The target is Calmodulin-like protein 3.

Target sequence: MADKLTEAQIEEFKEAFSLFDKDGDGAITTKELGTVMRSLGQNPTEAELQDMIKEIDRDGSGTIDFPEFLTMMAKKMKDSDSEEEIREAFRVFDKEGNGFICAAELRHVMTNLGEKLTDEEVDEMIREADLGGDGQINYEELVQIMLLK

Starting minibinder sequence: PPLSPEEKRRQRRKLVTKKITLFVILITGSIEVVREEPTPEELQVVKNLIEFLEDKIEELEEMAKEEPDLQEFLKKVRERLNRLERKVEALQ

Predicted complex (target, then binder):
């Protein structure tokens, strides 16, 4: 629950990392990061790779050790799993495949839950979720909201 | 220029509010799925979603700790999530 990687996943990641640890010193190059991730079935975009490298290689060494790789993979796996779980939920909710949720229905639910919130506060909450402003809340945009830090 | 403390609090409140809205959407949709005799596949989706929401709600409560009205609202959201979880467990 709080920890996102199983022992089996850690061992799988260790095996993949070791294939690219040429000198056996516990590190791979930042150039090899994408290849290691793809060997694990991941498909990061170039932008994602650059963001990961920036976060990991703050001193510009050009290398990544296994603890850093493992930390990054745990975060990546958690974010990816979260997105897919939310998307799967919306596919189940939205059987017609419309890609949106009606803001008016949401308003009624929130009003019933938030009796101590004013109508204006509920309206603000709905407006923040309705990025298009058309009364239809797009679930793809909502996925990104949950991942914001 | 750096945000003032009050601007940081307002920005945090907006973020918390967006996440609360998403929680309500996900819980409400799941409740409706469960009420209408879900297929085993649909039930598994709801189960996975409940686990995700339980992981995130503690973070959300911490983010809202300085917002008493949102803390109270989140308490009701957590109660609704707990009821959903118990109903799902009863269907297994």
């Amino acid at each position: 629950m709080a920890d996102k990687l199983t022992e089996a996943q850690i061992e799988e990641f260790k095996e993949a990392f070791s294939l690219f640890d040429k000198d056996g010193d516990g590190a791979i190059t930042t150039k090899e990061l994408g290849t290691v991730m793809r060997s694990l079935g991941q498909n990061p975009t170039e932008a994602e790779l650059q963001d990961m490298i920036k976060e990991i290689d703050r001193d510009g060494s050009g290398t990544i050790d296994f603890p850093e790789f493992l930390t990054m993979m745990a975060k990546k796996m958690k974010d990816s799993d979260s997105e897919e779980e939310i998307r799967e939920a919306f596919r189940v909710f939205d059987k017609e495949g419309n890609g949106f949720i009606c803001a008016a229905e949401l308003r009624h639910v929130m009003t019933n839950l938030g009796e101590k919130l004013t109508d204006e506060e509920v309206d603000e909450m709905i407006r923040e979720a309705d990025l298009g402003g058309d009364g239809q809340i797009n679930y793809e945009e909502l996925v990104q909201i949950m991942l914001l830090k | 220029p750096p945000l003032s403390p009050e601007e940081k609090r307002r920005q945090r409140r907006k973020l918390v509010t967006k996440k609360i809205t998403l929680f309500v959407i996900l819980i409400t949709g799941s409740i409706e799925v469960v009420r209408e005799e879900p297929t085993p596949e649909e039930l598994q989706v709801v189960k996975n979603l409940i686990e995700f929401l339980e992981d995130k709600i503690e973070e959300l409560e911490e983010m809202a700790k300085e917002e008493p009205d949102l803390q109270e609202f989140l308490k009701k959201v957590r109660e609704r999530l707990n009821r959903l979880e118990r109903k799902v467990e009863a269907l297994q």

Every structure and outcome here comes from computed predictions rather than from measurements.

## Variant 1: position 22

After L to I at position 22, is the binder predicted to bind more or less avidly? More avidly, it seems, and this variant becomes the running best. On the binder's first helix, L22 rests against target F90, L142 and M146, while I22 trades F90 for I145. Both side chains are hydrophobic and equal in size, so branching nearer the backbone probably fits this patch better.

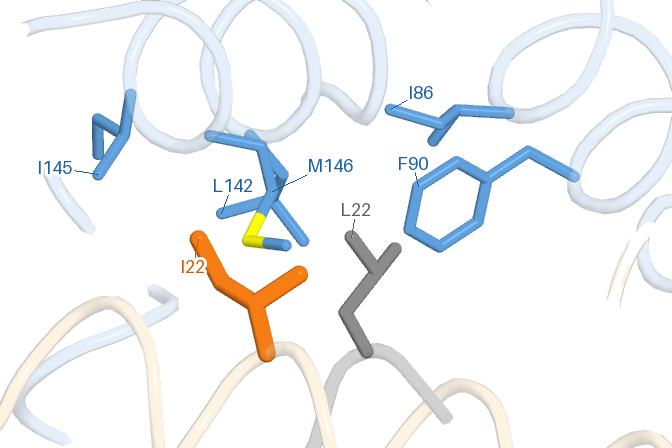
L to I at position 22, with the old side chain gray, the new one orange, and target residues including F90, L142, I145 and M146 blue. Throughout, dashed lines are the polar contacts of just the one model drawn; some don't hold up in repeat predictions, and the text doesn't count them.

## Variant 2: position 22

Is the binder expected to be worse than the running best after I to K at position 22? Yes, its predicted binding is far worse, so I22 stays. No reliable bound arrangement emerges, leaving no new contacts to examine. A likely cause is the cost of burying a charge among the target's nonpolar L142, I145 and M146.

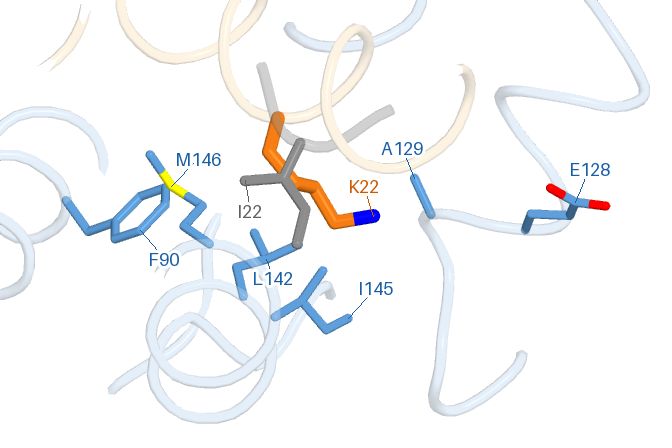
I to K at position 22, with target F90, L142, I145 and M146.

## Variant 3: position 24

Would you expect V to M at position 24 to give tighter or looser binding than the running best? Tighter, the prediction says, and M24 is carried forward. V24, on the first helix, only grazes target M110, whereas the longer, flexible methionine settles against M110, L117 and M125. That reach plausibly explains the gain. Elsewhere, binder F73 leaves target L117, while binder K76 gains a salt bridge to E121 and a hydrogen bond to the K116 backbone.

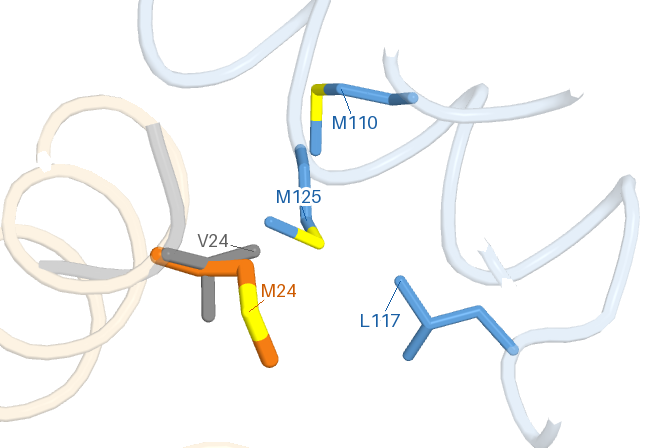
V to M at position 24, with target M110, L117 and M125.

## Variant 4: position 28

Does T to K at position 28 improve predicted binding? No, it makes it worse, and T28 stays. This first-helix threonine touches target V109, M110 and L113, of which lysine keeps only V109. The binder shifts, and despite some new contacts, its M24 loses target L117 and M125. A long, charged side chain seems ill suited to this hydrophobic surface.

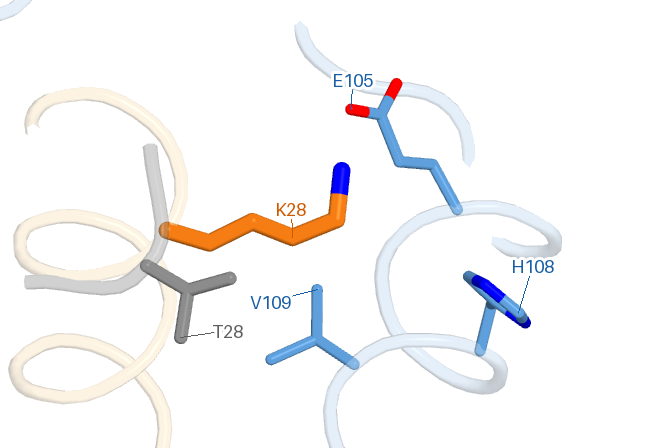
T to K at position 28, with the old binder overlaid on the new pose beside target E105, H108 and V109.

## Variant 5: positions 23 and 52

After F to M at position 23 and F to V at position 52, is modelled binding more or less avid? More avid, and both replacements join the running best. On the first helix, M23 touches target M146 just as F23 does. On the second, V52 keeps target S82 and I86 but exchanges M146 for E85. Binder K19 and K56 now reach M146, and binder L49 meets I86. Shedding aromatic bulk may let the helices nestle closer, though neither replacement can be credited alone.

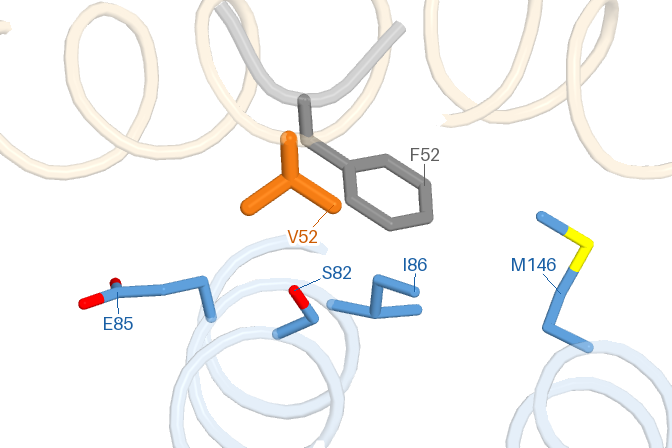
F to V at position 52, with target S82, E85, I86 and M146.

## Variant 6: position 83

Is predicted binding worse after R to N at position 83? No, it is about the same, and the running best keeps R83. From the third helix, arginine forms a salt bridge with target E115 and a hydrogen bond to the L113 backbone. The shorter asparagine makes no lasting contact, which suggests that these polar links contribute little.

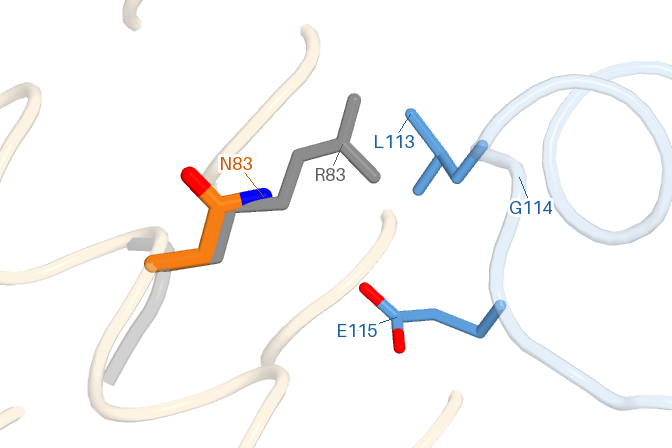
R to N at position 83, with target L113, G114 and E115.

## Variant 7: position 80

Can you tell whether R to Y at position 80 tightens or loosens predicted binding? It tightens it, and Y80 is carried forward. R80, on the third helix, merely brushes target L113, E115 and L117. Tyrosine lies against G114, K116 and L117 and hydrogen-bonds to the backbone of L113 and K116. A rigid ring with a polar tip appears to suit this target loop, even though binder T28 loses packing and binder R83 loses its salt bridge.

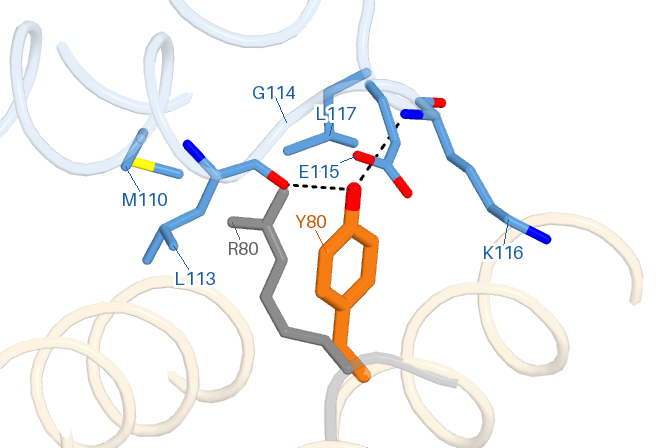
R to Y at position 80, with target L113, G114, K116 and L117.

## Variant 8: position 18

Does K to W at position 18 improve modelled binding? No, it makes it far worse, so K18 stays. This first-helix lysine skims target E128, L131 and I145, while tryptophan presses into L106, M110, M125, I126, A129 and I145. However, the binder moves, its K19 loses a hydrogen bond to the target's M146 backbone, and its T21 loses M125 and E128. The large ring probably gains its contacts at the expense of the overall fit.

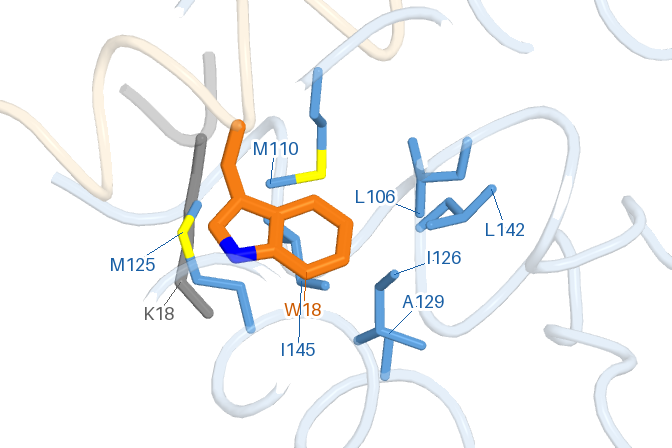
K to W at position 18, with the old binder overlaid on the new pose beside target L106, M110, M125 and I145.

## Variant 9: position 33

After V to Y at position 33, is the binder expected to bind more or less avidly? Apparently neither; predicted binding looks unchanged, and V33 stays. On the first helix, valine contacts target V92 and F93, but tyrosine contacts only V92. Elsewhere some packing is lost while salt bridges form to target K95 and E115, so gains and losses may cancel.

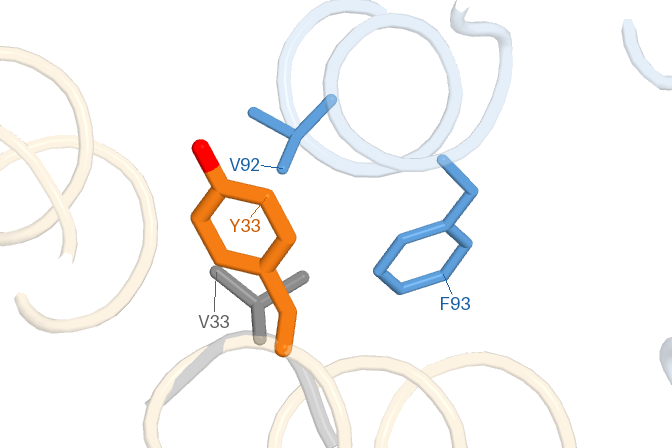
V to Y at position 33, with target V92 and F93.

## Variant 10: position 32

Is the binder predicted to be worse than the running best after E to N at position 32? No, it fares about the same, and E32 remains. Either side chain leans on target V109 from the first helix, so the negative charge seems unimportant. Binder Y80 loses touch with target L117 at no evident cost.

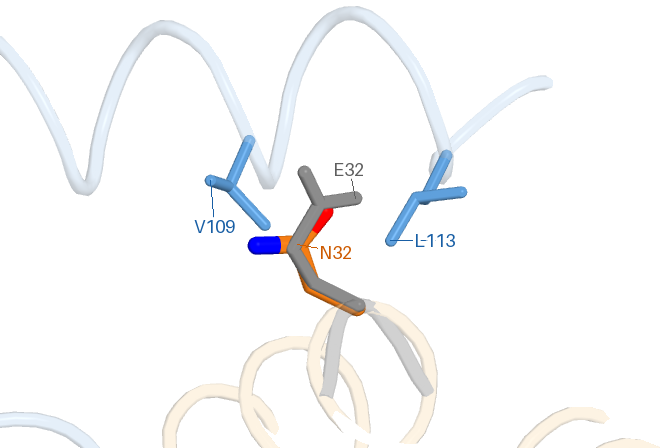
E to N at position 32, with target V109 and L113.

## Variant 11: position 73

Would you expect F to I at position 73 to make binding tighter or looser? Neither; the variant is predicted to bind about as well, and F73 stays. The third-helix ring lies against target E121 and M125, whereas isoleucine has no persistent contact. That packing therefore looks dispensable.

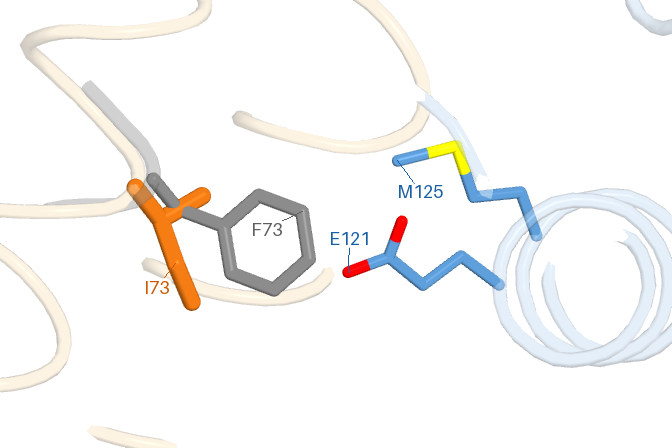
F to I at position 73, with target E121 and M125.

## Variant 12: position 29

Does G to F at position 29 improve predicted binding? No, it is roughly neutral, and G29 remains. The first-helix glycine hardly reaches target F93, while phenylalanine meets F93, I101, E105, L106 and V109. Binder I25 loses target M110 and binder Y80 loses L117, but the contacts do not clearly explain why so much new packing brings no benefit.

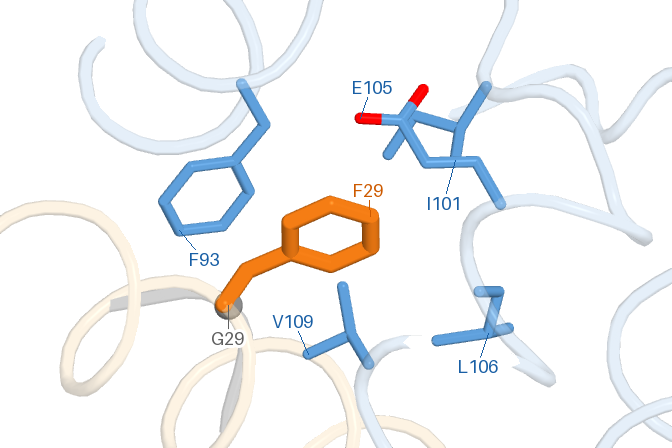
G to F at position 29, with target F93, I101, E105, L106 and V109.

## Variant 13: positions 25 and 83

After I to F at position 25 and R to E at position 83, is computed binding more or less avid? Less avid, it seems, and neither replacement is kept. On the first helix, I25 sits against target L106 and M110; F25 loses M110 and spreads across F90, I101, E105, L106 and V109. On the third, E83 lacks arginine's hydrogen bond to the target's L113 backbone. Binder T21, M24 and F73 also lose contacts. The ring may crowd the interface, or the new negative charge may suit this acidic target poorly, but the two effects cannot be separated.

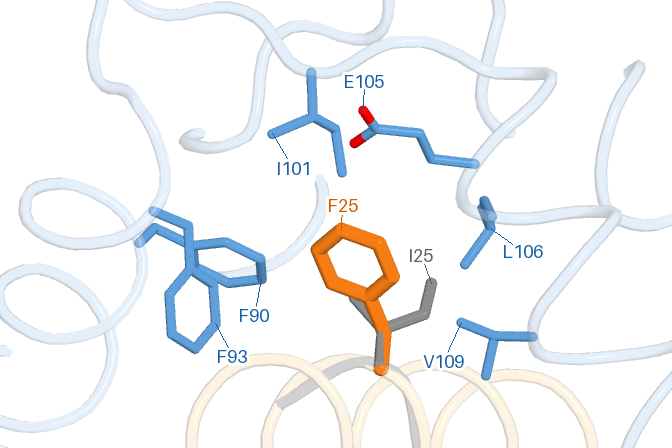
I to F at position 25, with the old binder overlaid on the new pose beside target F90, I101, L106 and V109.

## Variant 14: position 73

Is modelled binding worse after F to R at position 73? No, it is about the same, and the running best keeps F73. Arginine could in principle pair with target E121, but it finds no stable partner on the target and gives up the ring's contacts with E121 and M125. As with isoleucine, this third-helix position appears tolerant.

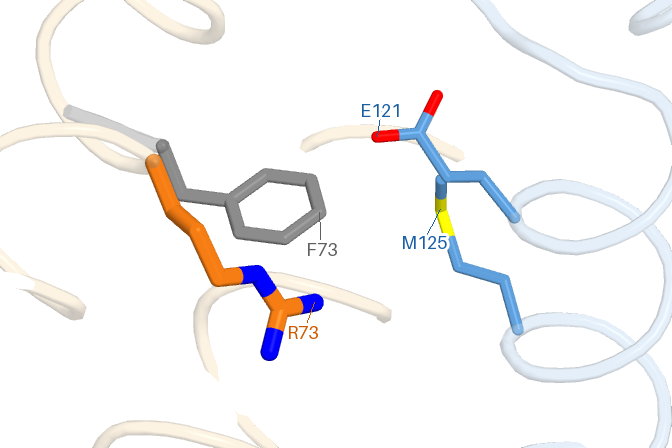
F to R at position 73, with target E121 and M125.

## Variant 15: position 25

Can you say whether I to G at position 25 gives tighter or looser predicted binding than the running best? Far looser, unfortunately, so I25 stays. Isoleucine fits against target L106 and M110, while glycine scarcely reaches F93 and L106. Neighbouring binder M24 also loses target L117 and M125. Removing the side chain probably leaves a hydrophobic cavity, and glycine may destabilize the first helix too.

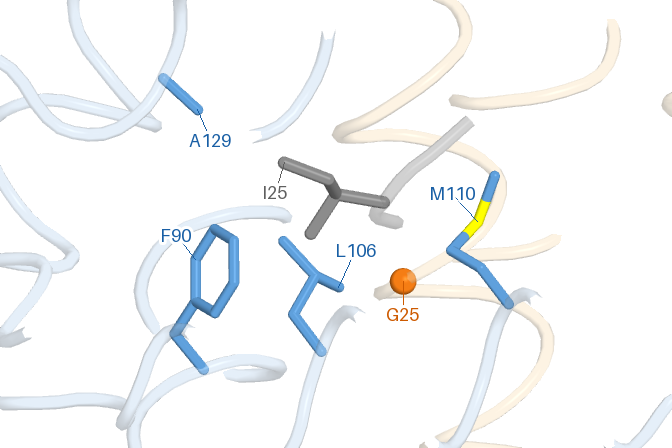
I to G at position 25, with target F90, L106, M110 and A129.

## Variant 16: position 48

Does N to K at position 48 improve computed binding? No, it is roughly neutral, and N48 stays. This second-helix asparagine touches target E85 and hydrogen-bonds to it. Lysine stays in contact but loses the bond and forms no salt bridge, so an opposite charge nearby is apparently not enough to help.

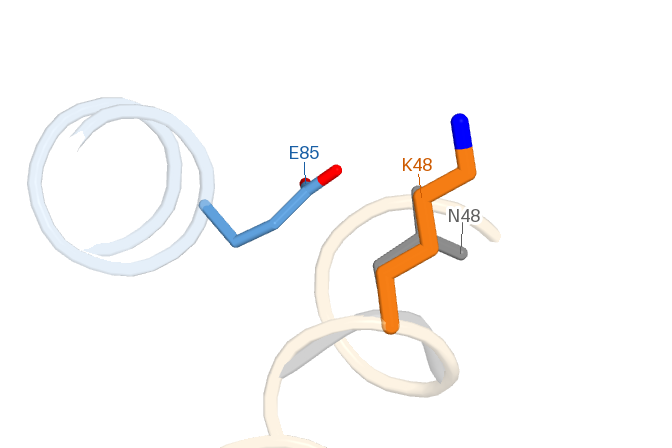
N to K at position 48, with target E85.

## Variant 17: position 42

After E to V at position 42, is the binder predicted to bind more or less avidly? Apparently neither, and E42 remains. On the second helix, both side chains rest on target V92, but only glutamate forms a salt bridge with K95. That pairing seems to add little, perhaps because water competes for both charges.

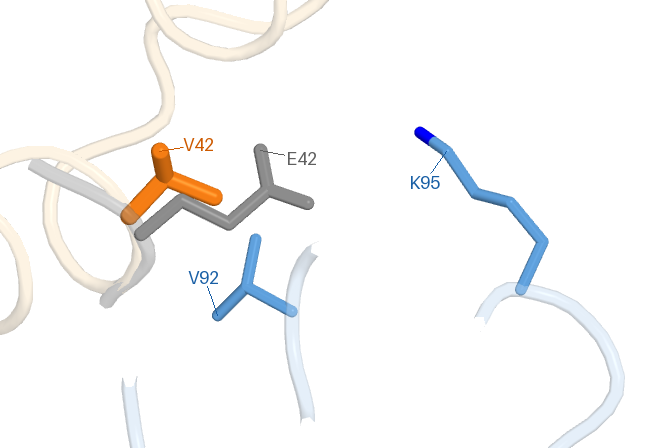
E to V at position 42, with target V92 and K95.

## What the target wants

The overall best is variant 7, whose predicted binding is far better than the start's and whose interface is modelled with confidence. It carries L to I at position 22, F to M at position 23, V to M at position 24, F to V at position 52 and R to Y at position 80.

Final sequence: PPLSPEEKRRQRRKLVTKKITIMMILITGSIEVVREEPTPEELQVVKNLIEVLEDKIEELEEMAKEEPDLQEFLKKVREYLNRLERKVEALQ

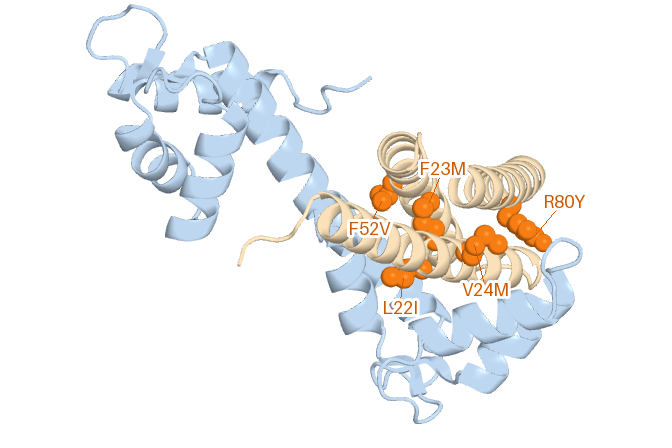
The whole final complex, with the target pale blue, the binder pale orange and the side chains that differ from the start as orange spheres.

The predictions favor a first helix that presents medium-sized hydrophobic side chains. Branched I22 suits target L142, I145 and M146, long M24 reaches target L117 and M125, and I25 fills the space by target L106 and M110. M23 and the second helix's V52 are favored as a pair over phenylalanines. On the third helix, Y80 offers the target's L113 to L117 stretch both ring packing and hydrogen bonds to its backbone.

The predictions disfavor lysine at binder positions 22 and 28, tryptophan at 18, glycine at 25, and F25 combined with E83. They are largely indifferent to the single replacements tried at 29, 32, 33, 42, 48, 73 and 83. Above all, they favor side chains that fit the target's hydrophobic surface without displacing the binder, since extra bulk or another salt bridge does not reliably improve modelled binding.